Client: Which residue stands out at this site on the HdeA/HdeB family chaperone from Aestuariivirga sp.?

Consultant: A helical glutamate, which the nanobody's CDR3 loop holds by both side chain and backbone. Every structure and outcome here is a computed prediction, with no binding measurement behind it.

Client: The target sequence is MTMQRTLAAAAISALAFAMPAAAETVDMATVKCAELETMKEDEVNFMFSWLLGYAGGQASDTTIDLGSMDSVGKSIGEYCAENPDVGLVSAVTYVLSE

The starting nanobody, numbered sequentially like the target, is QVQLVESGGGLVQTGDSLRLSCAASGRTSRLKAMGWFRQAPGKERELVAAINLGGGSTYYADFAKGRFTISRDNAKNMLYLRMSSLKPEDTAVYYCAASFLSNPRILGFFASYWGQGTQVTVSS

Predicted starting complex, target first:
Amino acid sequence: MTMQRTLAAAAISALAFAMPAAAETVDMATVKCAELETMKEDEVNFMFSWLLGYAGGQASDTTIDLGSMDSVGKSIGEYCAENPDVGLVSAVTYVLSE
Amino acid sequence: QVQLVESGGGLVQTGDSLRLSCAASGRTSRLKAMGWFRQAPGKERELVAAINLGGGSTYYADFAKGRFTISRDNAKNMLYLRMSSLKPEDTAVYYCAASFLSNPRILGFFASYWGQGTQVTVSS
């Protein structure tokens, strides 16, 4: 019953960050740097991909420099370690605008 | 700021054990997680094991569970990987990594420092 619908509904929504199941919306701007400390690998994969796409959209930039991904990850990690209460969207946007 | 230097790799036979070491030097006091990754020819780099340097919680890849043990000596700034029951598929370059975030599960995304790697070759 709930497991199948939860999995189907959670592709983007309820499961990513300790969220409940079913057709629920999440405001990604409320996710803080500190929450990285409790995320699973798959959650970070999803979040990072989404955030990069969001930032690219904000800059009207459809390109991705795959060679810089380790450096981007390093910068986000360092920024978030120093700024646990800052929104993750803001942190990623800041790092990519440098 | 931080340098990571791996050692202990080499050529061994199927079934052998081997211990890898990673020496961290420089401004290491802010590091909160460390771990081991490996990369075989033609494959992507993959997590082997990671550890929270503060609380000591660990995270292992499925292939490593039961065979590999990660440990650290914070006083000496050393990270270790004891590998047992080695198989030819464990042949890879093994890398040490370190992060300012403490979550070992996400070390690969946010590592600030990587070592040069040490080759492990397991012959059949």
């Amino acid at each position: 019953m709930t497991m199948q619908r939860t999995l189907a509904a959670a592709a983007i929504s309820a499961l990513a960050f300790a969220m409940p199941a079913a057709a629920e919306t999440v405001d990604m701007a409320t996710v803080k740097c500190a929450e990285l400390e409790t995320m699973k690998e798959d959650e970070v994969n999803f979040m990072f991909s989404w955030l990069l796409g969001y930032a690219g959209g904000q800059a009207s930039d459809t390109t991705i420099d795959l060679g810089s991904m380790d450096s981007v990850g390093k910068s986000i990690g360092e920024y978030c370690a120093e700024n646990p209460d800052v929104g993750l969207v803001s942190a990623v946007t800041y790092v990519l605008s440098e | 700021q931080v340098q990571l230097v791996e050692s202990g790799g080499g050529l061994v036979q199927t079934g052998d054990s081997l211990r890898l070491s990673c020496a961290a030097s420089g401004r290491t006091s802010r590091l909160k997680a460390m771990g081991w990754f490996r990369q075989a020819p033609g494959k992507e780099r993959e997590l082997v094991a990671a550890i929270n340097l503060g609380g000591g919680s660990t995270y292992y890849a499925d292939f490593a569970k039961g065979r590999f043990t990660i440990s650290r000596d914070n006083a000496k700034n050393m990270l270790y990987l004891r590998m047992s029951s080695l198989k030819p598929e464990d042949t890879a370059v093994y890398y040490c990594a370190a992060s300012f975030l403490s979550n070992p599960r996400i070390l690969g995304f946010f590592a600030s420092y990587w070592g040069q790697g040490t080759q492990v070759t397991v012959s059949s």

Consultant: That glutamate is target E37. Beside it, target L36, V44, G73, I76 and G77 form a nonpolar patch. Each step mutates the binder and is compared with the parent, the best design so far. Mutations lie in CDR3 unless noted.

Client: Step one pairs R105K with F110Y. R105 grazes target M39, K40 and E41, while F110 covers that whole patch.

Consultant: The pair is predicted to be severely damaging, leaving no reliable pose. A hydroxyl may sit poorly on the nonpolar surface, though the lysine could contribute.

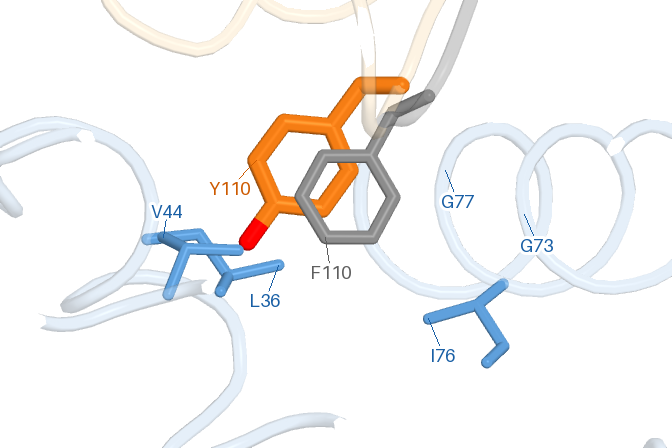
F110Y overlaid on the parent's pose near target L36, V44 and I76, with the old side chain gray, the new one orange and target residues blue. Throughout, dashed lines are the polar contacts of just the one model drawn; the description keeps to bonds found in a majority of the models.

Client: What about N103M, F110W and S112W? N103 hydrogen-bonds to the backbone of target L36, E37 and M39, F110 lies on the patch, and S112 touches target K74 and hydrogen-bonds to E78.

Consultant: Together they are computed to be highly unfavorable. The complex becomes uncertain, perhaps because methionine cannot replace asparagine's hydrogen bonds and two tryptophans need too much room.

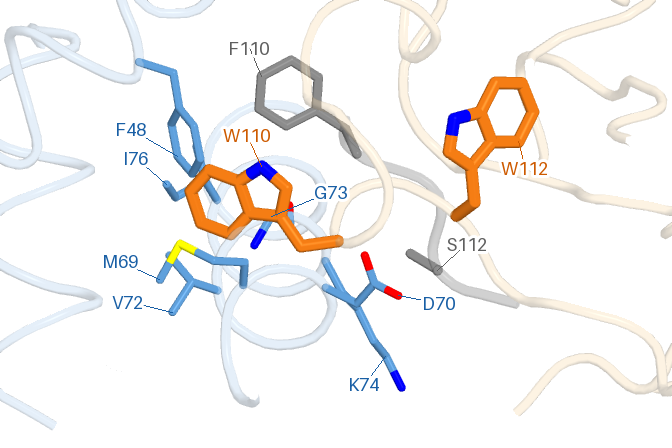
F110W and S112W on the parent's pose, near target F48, G73, K74 and I76.

Client: Next come N103R, at that backbone-binding position, and F109Y, where the ring rests on target E41, V44 and N45.

Consultant: This step is predicted to be very damaging, with no dependable placement of the binder. Arginine may be too long for asparagine's role, but the two mutations cannot be separated here.

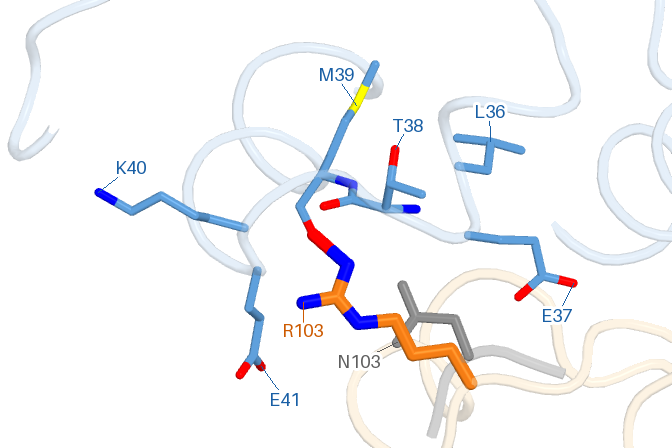
N103R beside target L36 through E41.

Client: And F110L alone, replacing the ring that lies over target L36, V44, G73, I76 and G77?

Consultant: It is computed to be strongly unfavorable, and no convincing pose remains. Leucine is still hydrophobic, so shape probably matters too. Glycines leave a helix face open, which may suit a broad, flat ring better than a branched chain.

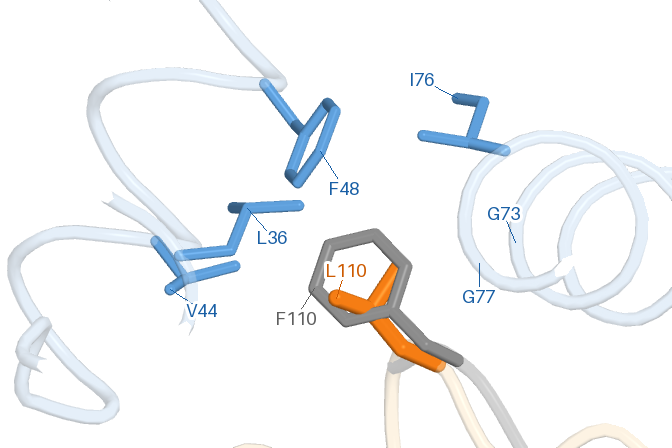
F110L among target L36, V44, F48, G73, I76 and G77.

Client: Suppose R105K, at the glancing contact with target M39 to E41, accompanies F110H on the patch.

Consultant: The predicted damage is large, and the binder's position is unresolved. Histidine is flat but smaller and more polar than phenylalanine, a plausible mismatch. R105K again prevents a clean attribution.

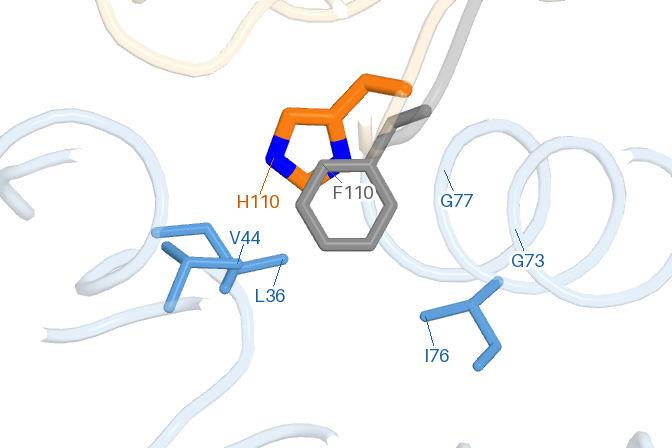
F110H on the parent's pose, facing target L36, V44, G73, I76 and G77.

Client: I106 leans against target L36 and V44. How does I106P fare?

Consultant: Proline is predicted to be very damaging there. With no trustworthy pose, I can only infer that restricting the backbone and removing its amide hydrogen disturbs the loop.

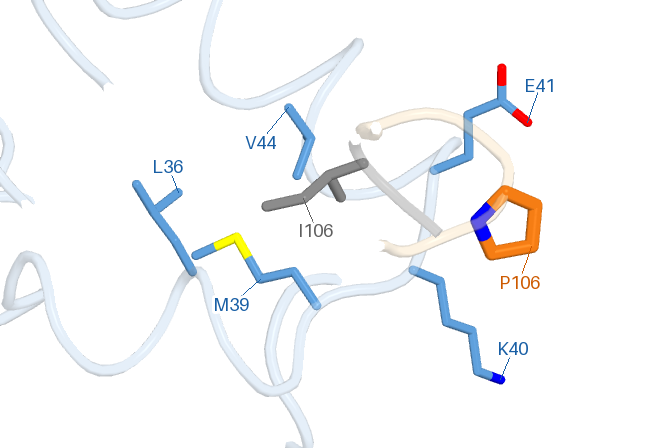
I106P on the parent's pose, near target L36, M39 and V44.

Client: S102 hydrogen-bonds to target E37, with both a side-chain and a backbone bond. What does S102I do?

Consultant: It is computed to be unfavorable, though less drastically. Isoleucine keeps the backbone bond and rests against E37, but the other hydrogen bond disappears. Nonpolar contact seems a poor substitute for a hydroxyl beside this glutamate.

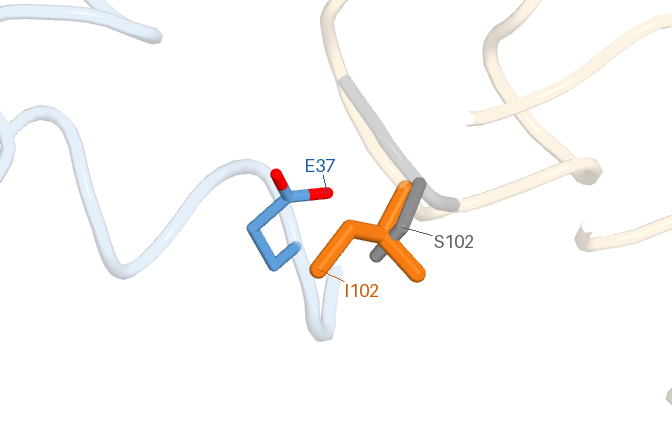
S102I next to target E37.

Client: Now R30Y in CDR1, with S102T and S112L. R30 forms a salt bridge with target E82, S102 bonds to target E37, and S112 contacts target K74 and E78.

Consultant: The trio is predicted to be heavily damaging and yields no credible complex. Threonine retains a hydroxyl, but the other mutations remove a positive charge and a hydrogen-bond donor facing glutamates. Any of the three could matter.

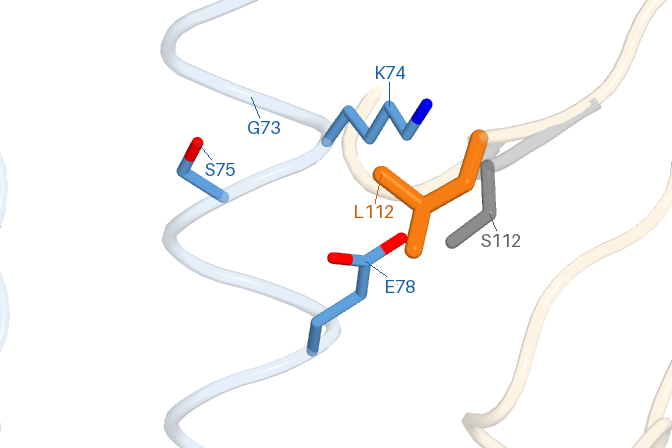
S112L on the parent's pose, beside target G73, K74, S75 and E78.

Client: Consider R30F, N103R and F109P. The old residues supply the bridge to target E82, the bonds to the target backbone, and contact with target E41, V44 and N45.

Consultant: That combination is computed to be very unfavorable. No settled pose emerges, plausibly because three separate attachments change at once while proline also constrains the loop.

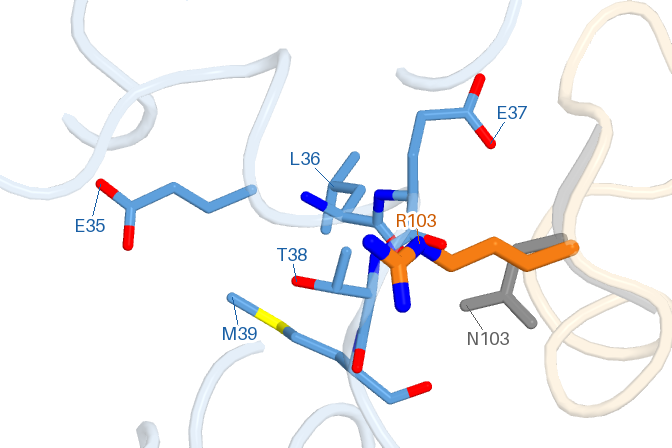
N103R on the parent's pose, along target E35 to M39.

Client: How about F100M with S102V? F100 rests on target E78, and S102 has its bonds to target E37.

Consultant: They are predicted to be damaging, without the pose being lost. Methionine still touches E78, while valine keeps only the backbone bond to E37. The resemblance to S102I points toward the missing hydroxyl, although F100M is not isolated.

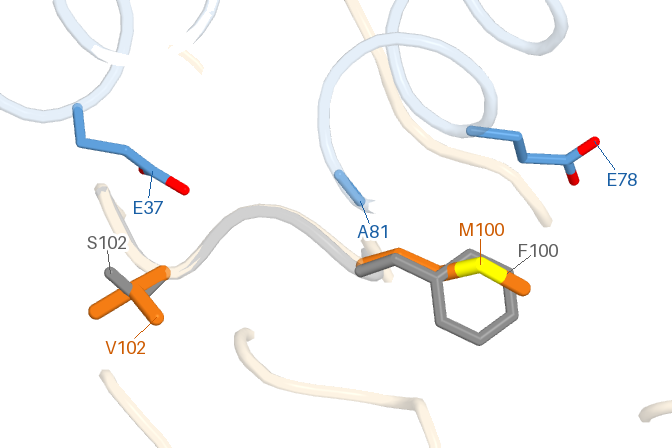
F100M and S102V with target E37, E78 and A81.

Client: Take R105H with I106V. R105 only brushes target M39 to E41, and I106 touches target L36 and V44.

Consultant: This pair is computed to be favorable and becomes the parent. H105 settles against target K40, V106 keeps V44, and binder L101 gains contact with L36 as position 106 gives it up. Less positive charge near the lysine may help, as may repacking around valine, but neither mutation earns the credit alone.

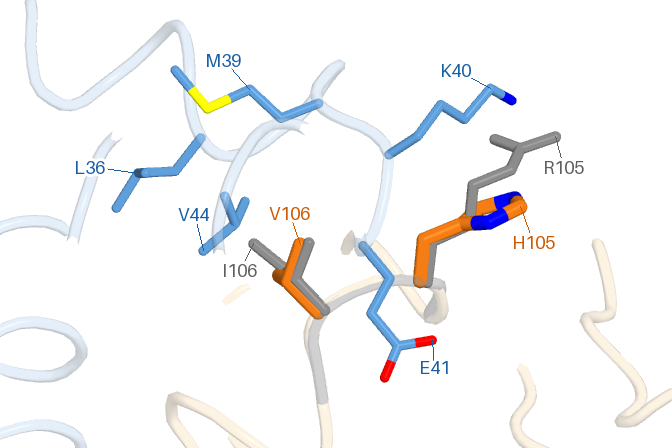
I106V and R105H near target L36, K40 and V44.

Client: In this parent, F109 lies against target V44 and F48. What happens with F109Y by itself?

Consultant: It is predicted to be advantageous and is carried forward. Tyrosine preserves both contacts and adds target N45, whose amide is a plausible partner for the hydroxyl. This suggests that N103R was the trouble in step three, although the parent differs.

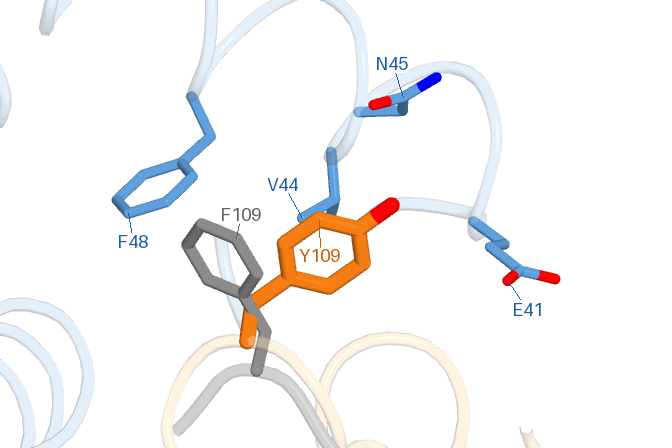
F109Y with target E41, V44, N45 and F48.

Client: Then G55S in CDR2, plus S99G and F100Q. Neither G55 nor S99 touches the target consistently, and F100 sits on target E78.

Consultant: The set is computed to be favorable, so all three join the parent. Q100 stays on E78, and S55 and G99 remain without steady partners. Binder S112 trades packing against target K74 for a backbone hydrogen bond. Glutamine may suit the acidic surroundings, or the loop may shift; the contacts do not settle which.

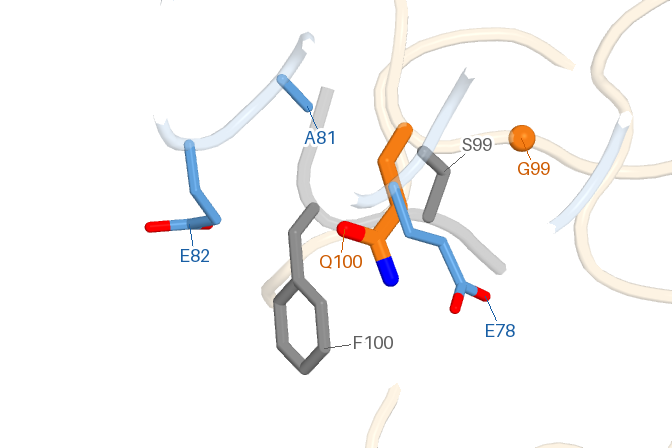
F100Q and S99G near target E78, A81 and E82.

Client: What of S102A, N103D and H105Y? S102 bonds to target E37, N103 to the surrounding target backbone, and H105 touches target K40.

Consultant: Severe damage is predicted, with no well-defined complex. Alanine lacks the hydroxyl, while aspartate cannot donate hydrogen bonds like asparagine and brings negative charge near E37. Those are likely liabilities, and the tyrosine's share is unknown.

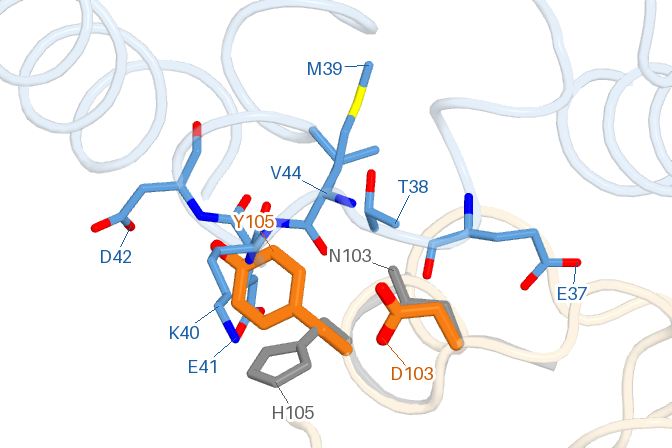
N103D and H105Y on the parent's pose, near target E37, M39, K40 and E41.

Client: And N103L alone, replacing the amide that bonds to the backbone of target L36, E37 and M39?

Consultant: It is computed to be sharply unfavorable, and the pose is no longer reliable. Leucine is close to asparagine in size, so the missing polar group is the likeliest explanation.

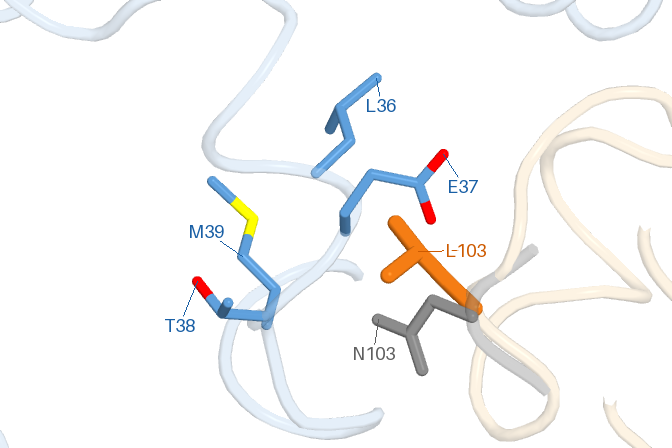
N103L beside target L36, E37, T38 and M39.

Client: Next are Q100H, N103R and G108E. Q100 touches target E78, N103 holds that backbone stretch, and G108 has no steady partner.

Consultant: These are predicted to be highly damaging, leaving the docking uncertain. Losing N103 is again a suspect, though replacing glycine with glutamate could also strain the loop or repel this acidic site.

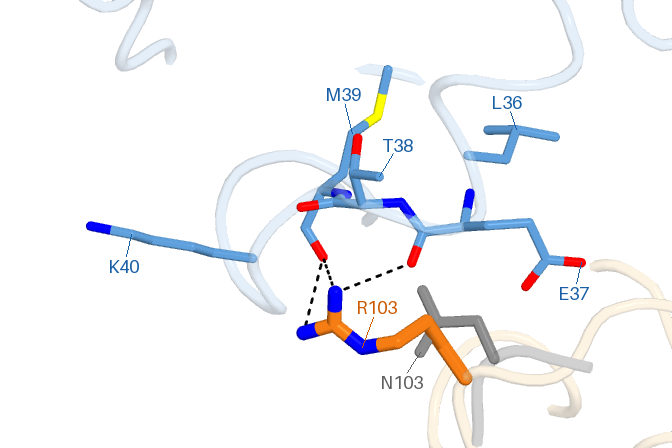
N103R near target L36 through K40.

Client: What about smaller residues, R30G and N103S, at the salt bridge to target E82 and the bonds to the target backbone?

Consultant: The computed effect is strongly unfavorable, although a pose survives. G30 loses the bridge. S103 still touches target E37 and bonds to it through its own backbone, but the side-chain bonds to L36, E37 and M39 vanish. Binder L101 also leaves target G77. Serine is probably too short, though the lost bridge may count too.

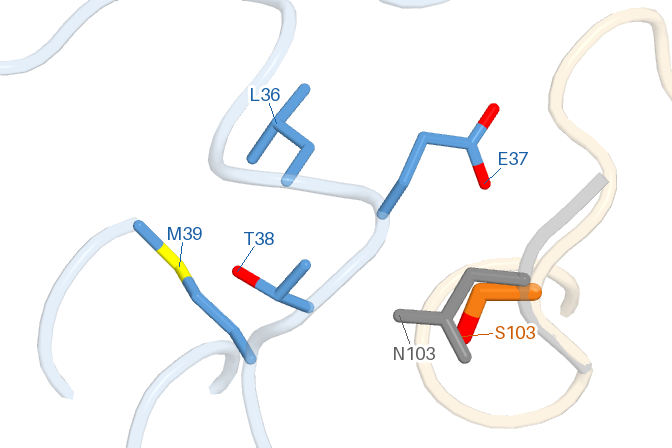
N103S with target L36, E37, T38 and M39.

Client: Suppose Q100W comes with the reversions H105R and V106I. The parent's residues touch target E78, K40 and V44, respectively.

Consultant: That step is predicted to be very damaging. Yet W100 spreads over target E78, A81 and E82, R105 bonds to the backbone of target M39, and I106 regains target L36. Binder S112 recovers its packing on target K74, while binder F110 loses contact with target F48. The added bulk may unseat F110, but the contacts alone do not explain so large a drop.

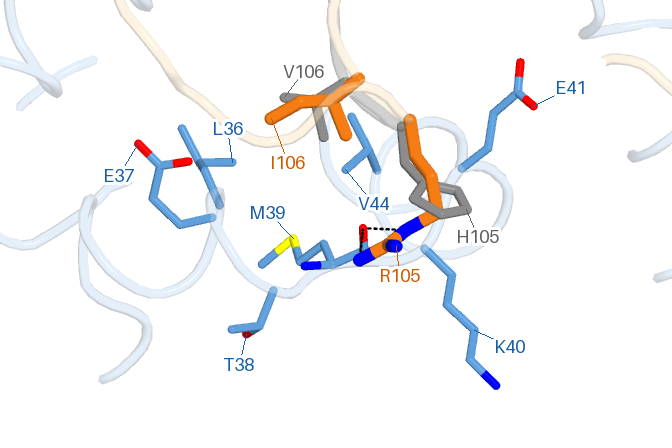
H105R and V106I near target L36, M39, K40 and V44.

Client: Y113 has only a marginal contact with target K74. How does Y113F compare?

Consultant: It is predicted to be tolerated, with essentially no change, and the parent stays. Phenylalanine likewise skims K74, suggesting that the hydroxyl contributes little.

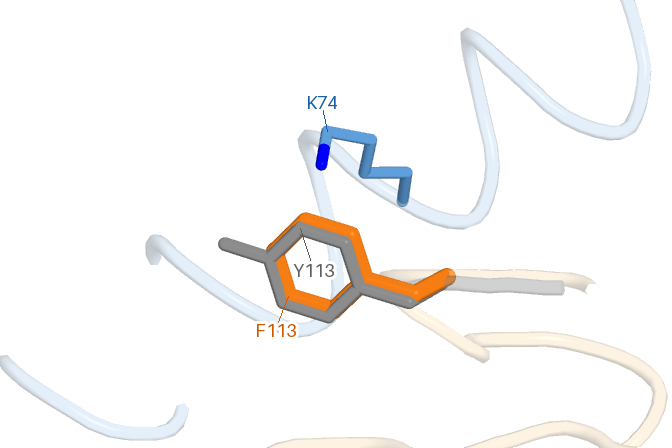
Y113F beside target K74.

Client: Which design comes out best overall?

Consultant: The one carrying G55S, S99G, F100Q, R105H, I106V and F109Y, computed to be far more favorable than the start. In its confidently predicted interface, Y109 hydrogen-bonds to target N45, and the unmutated Y59 in CDR2 hydrogen-bonds to target E41.

Its sequence is QVQLVESGGGLVQTGDSLRLSCAASGRTSRLKAMGWFRQAPGKERELVAAINLGSGSTYYADFAKGRFTISRDNAKNMLYLRMSSLKPEDTAVYYCAAGQLSNPHVLGYFASYWGQGTQVTVSS

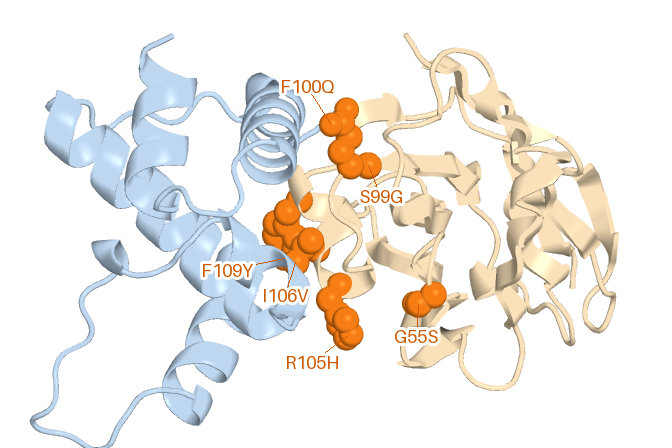
The final complex, with the target pale blue, the binder pale orange and side chains that differ from the start as orange spheres.

Client: So what does this target want from a binder?

Consultant: The predictions favor a CDR3 that combines precise hydrogen bonding with close nonpolar fit. Binder S102 offers a hydroxyl to target E37, and binder N103 offers an amide to the neighboring backbone. Binder F110 lays a plain aromatic ring across the patch, with L101 alongside, while tyrosine suits position 109 where target V44 and F48 meet the polar N45.

Histidine at 105 with valine at 106 is favored as a pair, and glutamine at 100 only as part of its trio. Binder R30, framework R45 and S112 meet target E82, D70 and E78, respectively, though none is mutated alone.

The predictions argue against nonpolar residues at 102, replacing N103 or F110, and proline at 106. They also caution against adding bulk just to touch more of the target.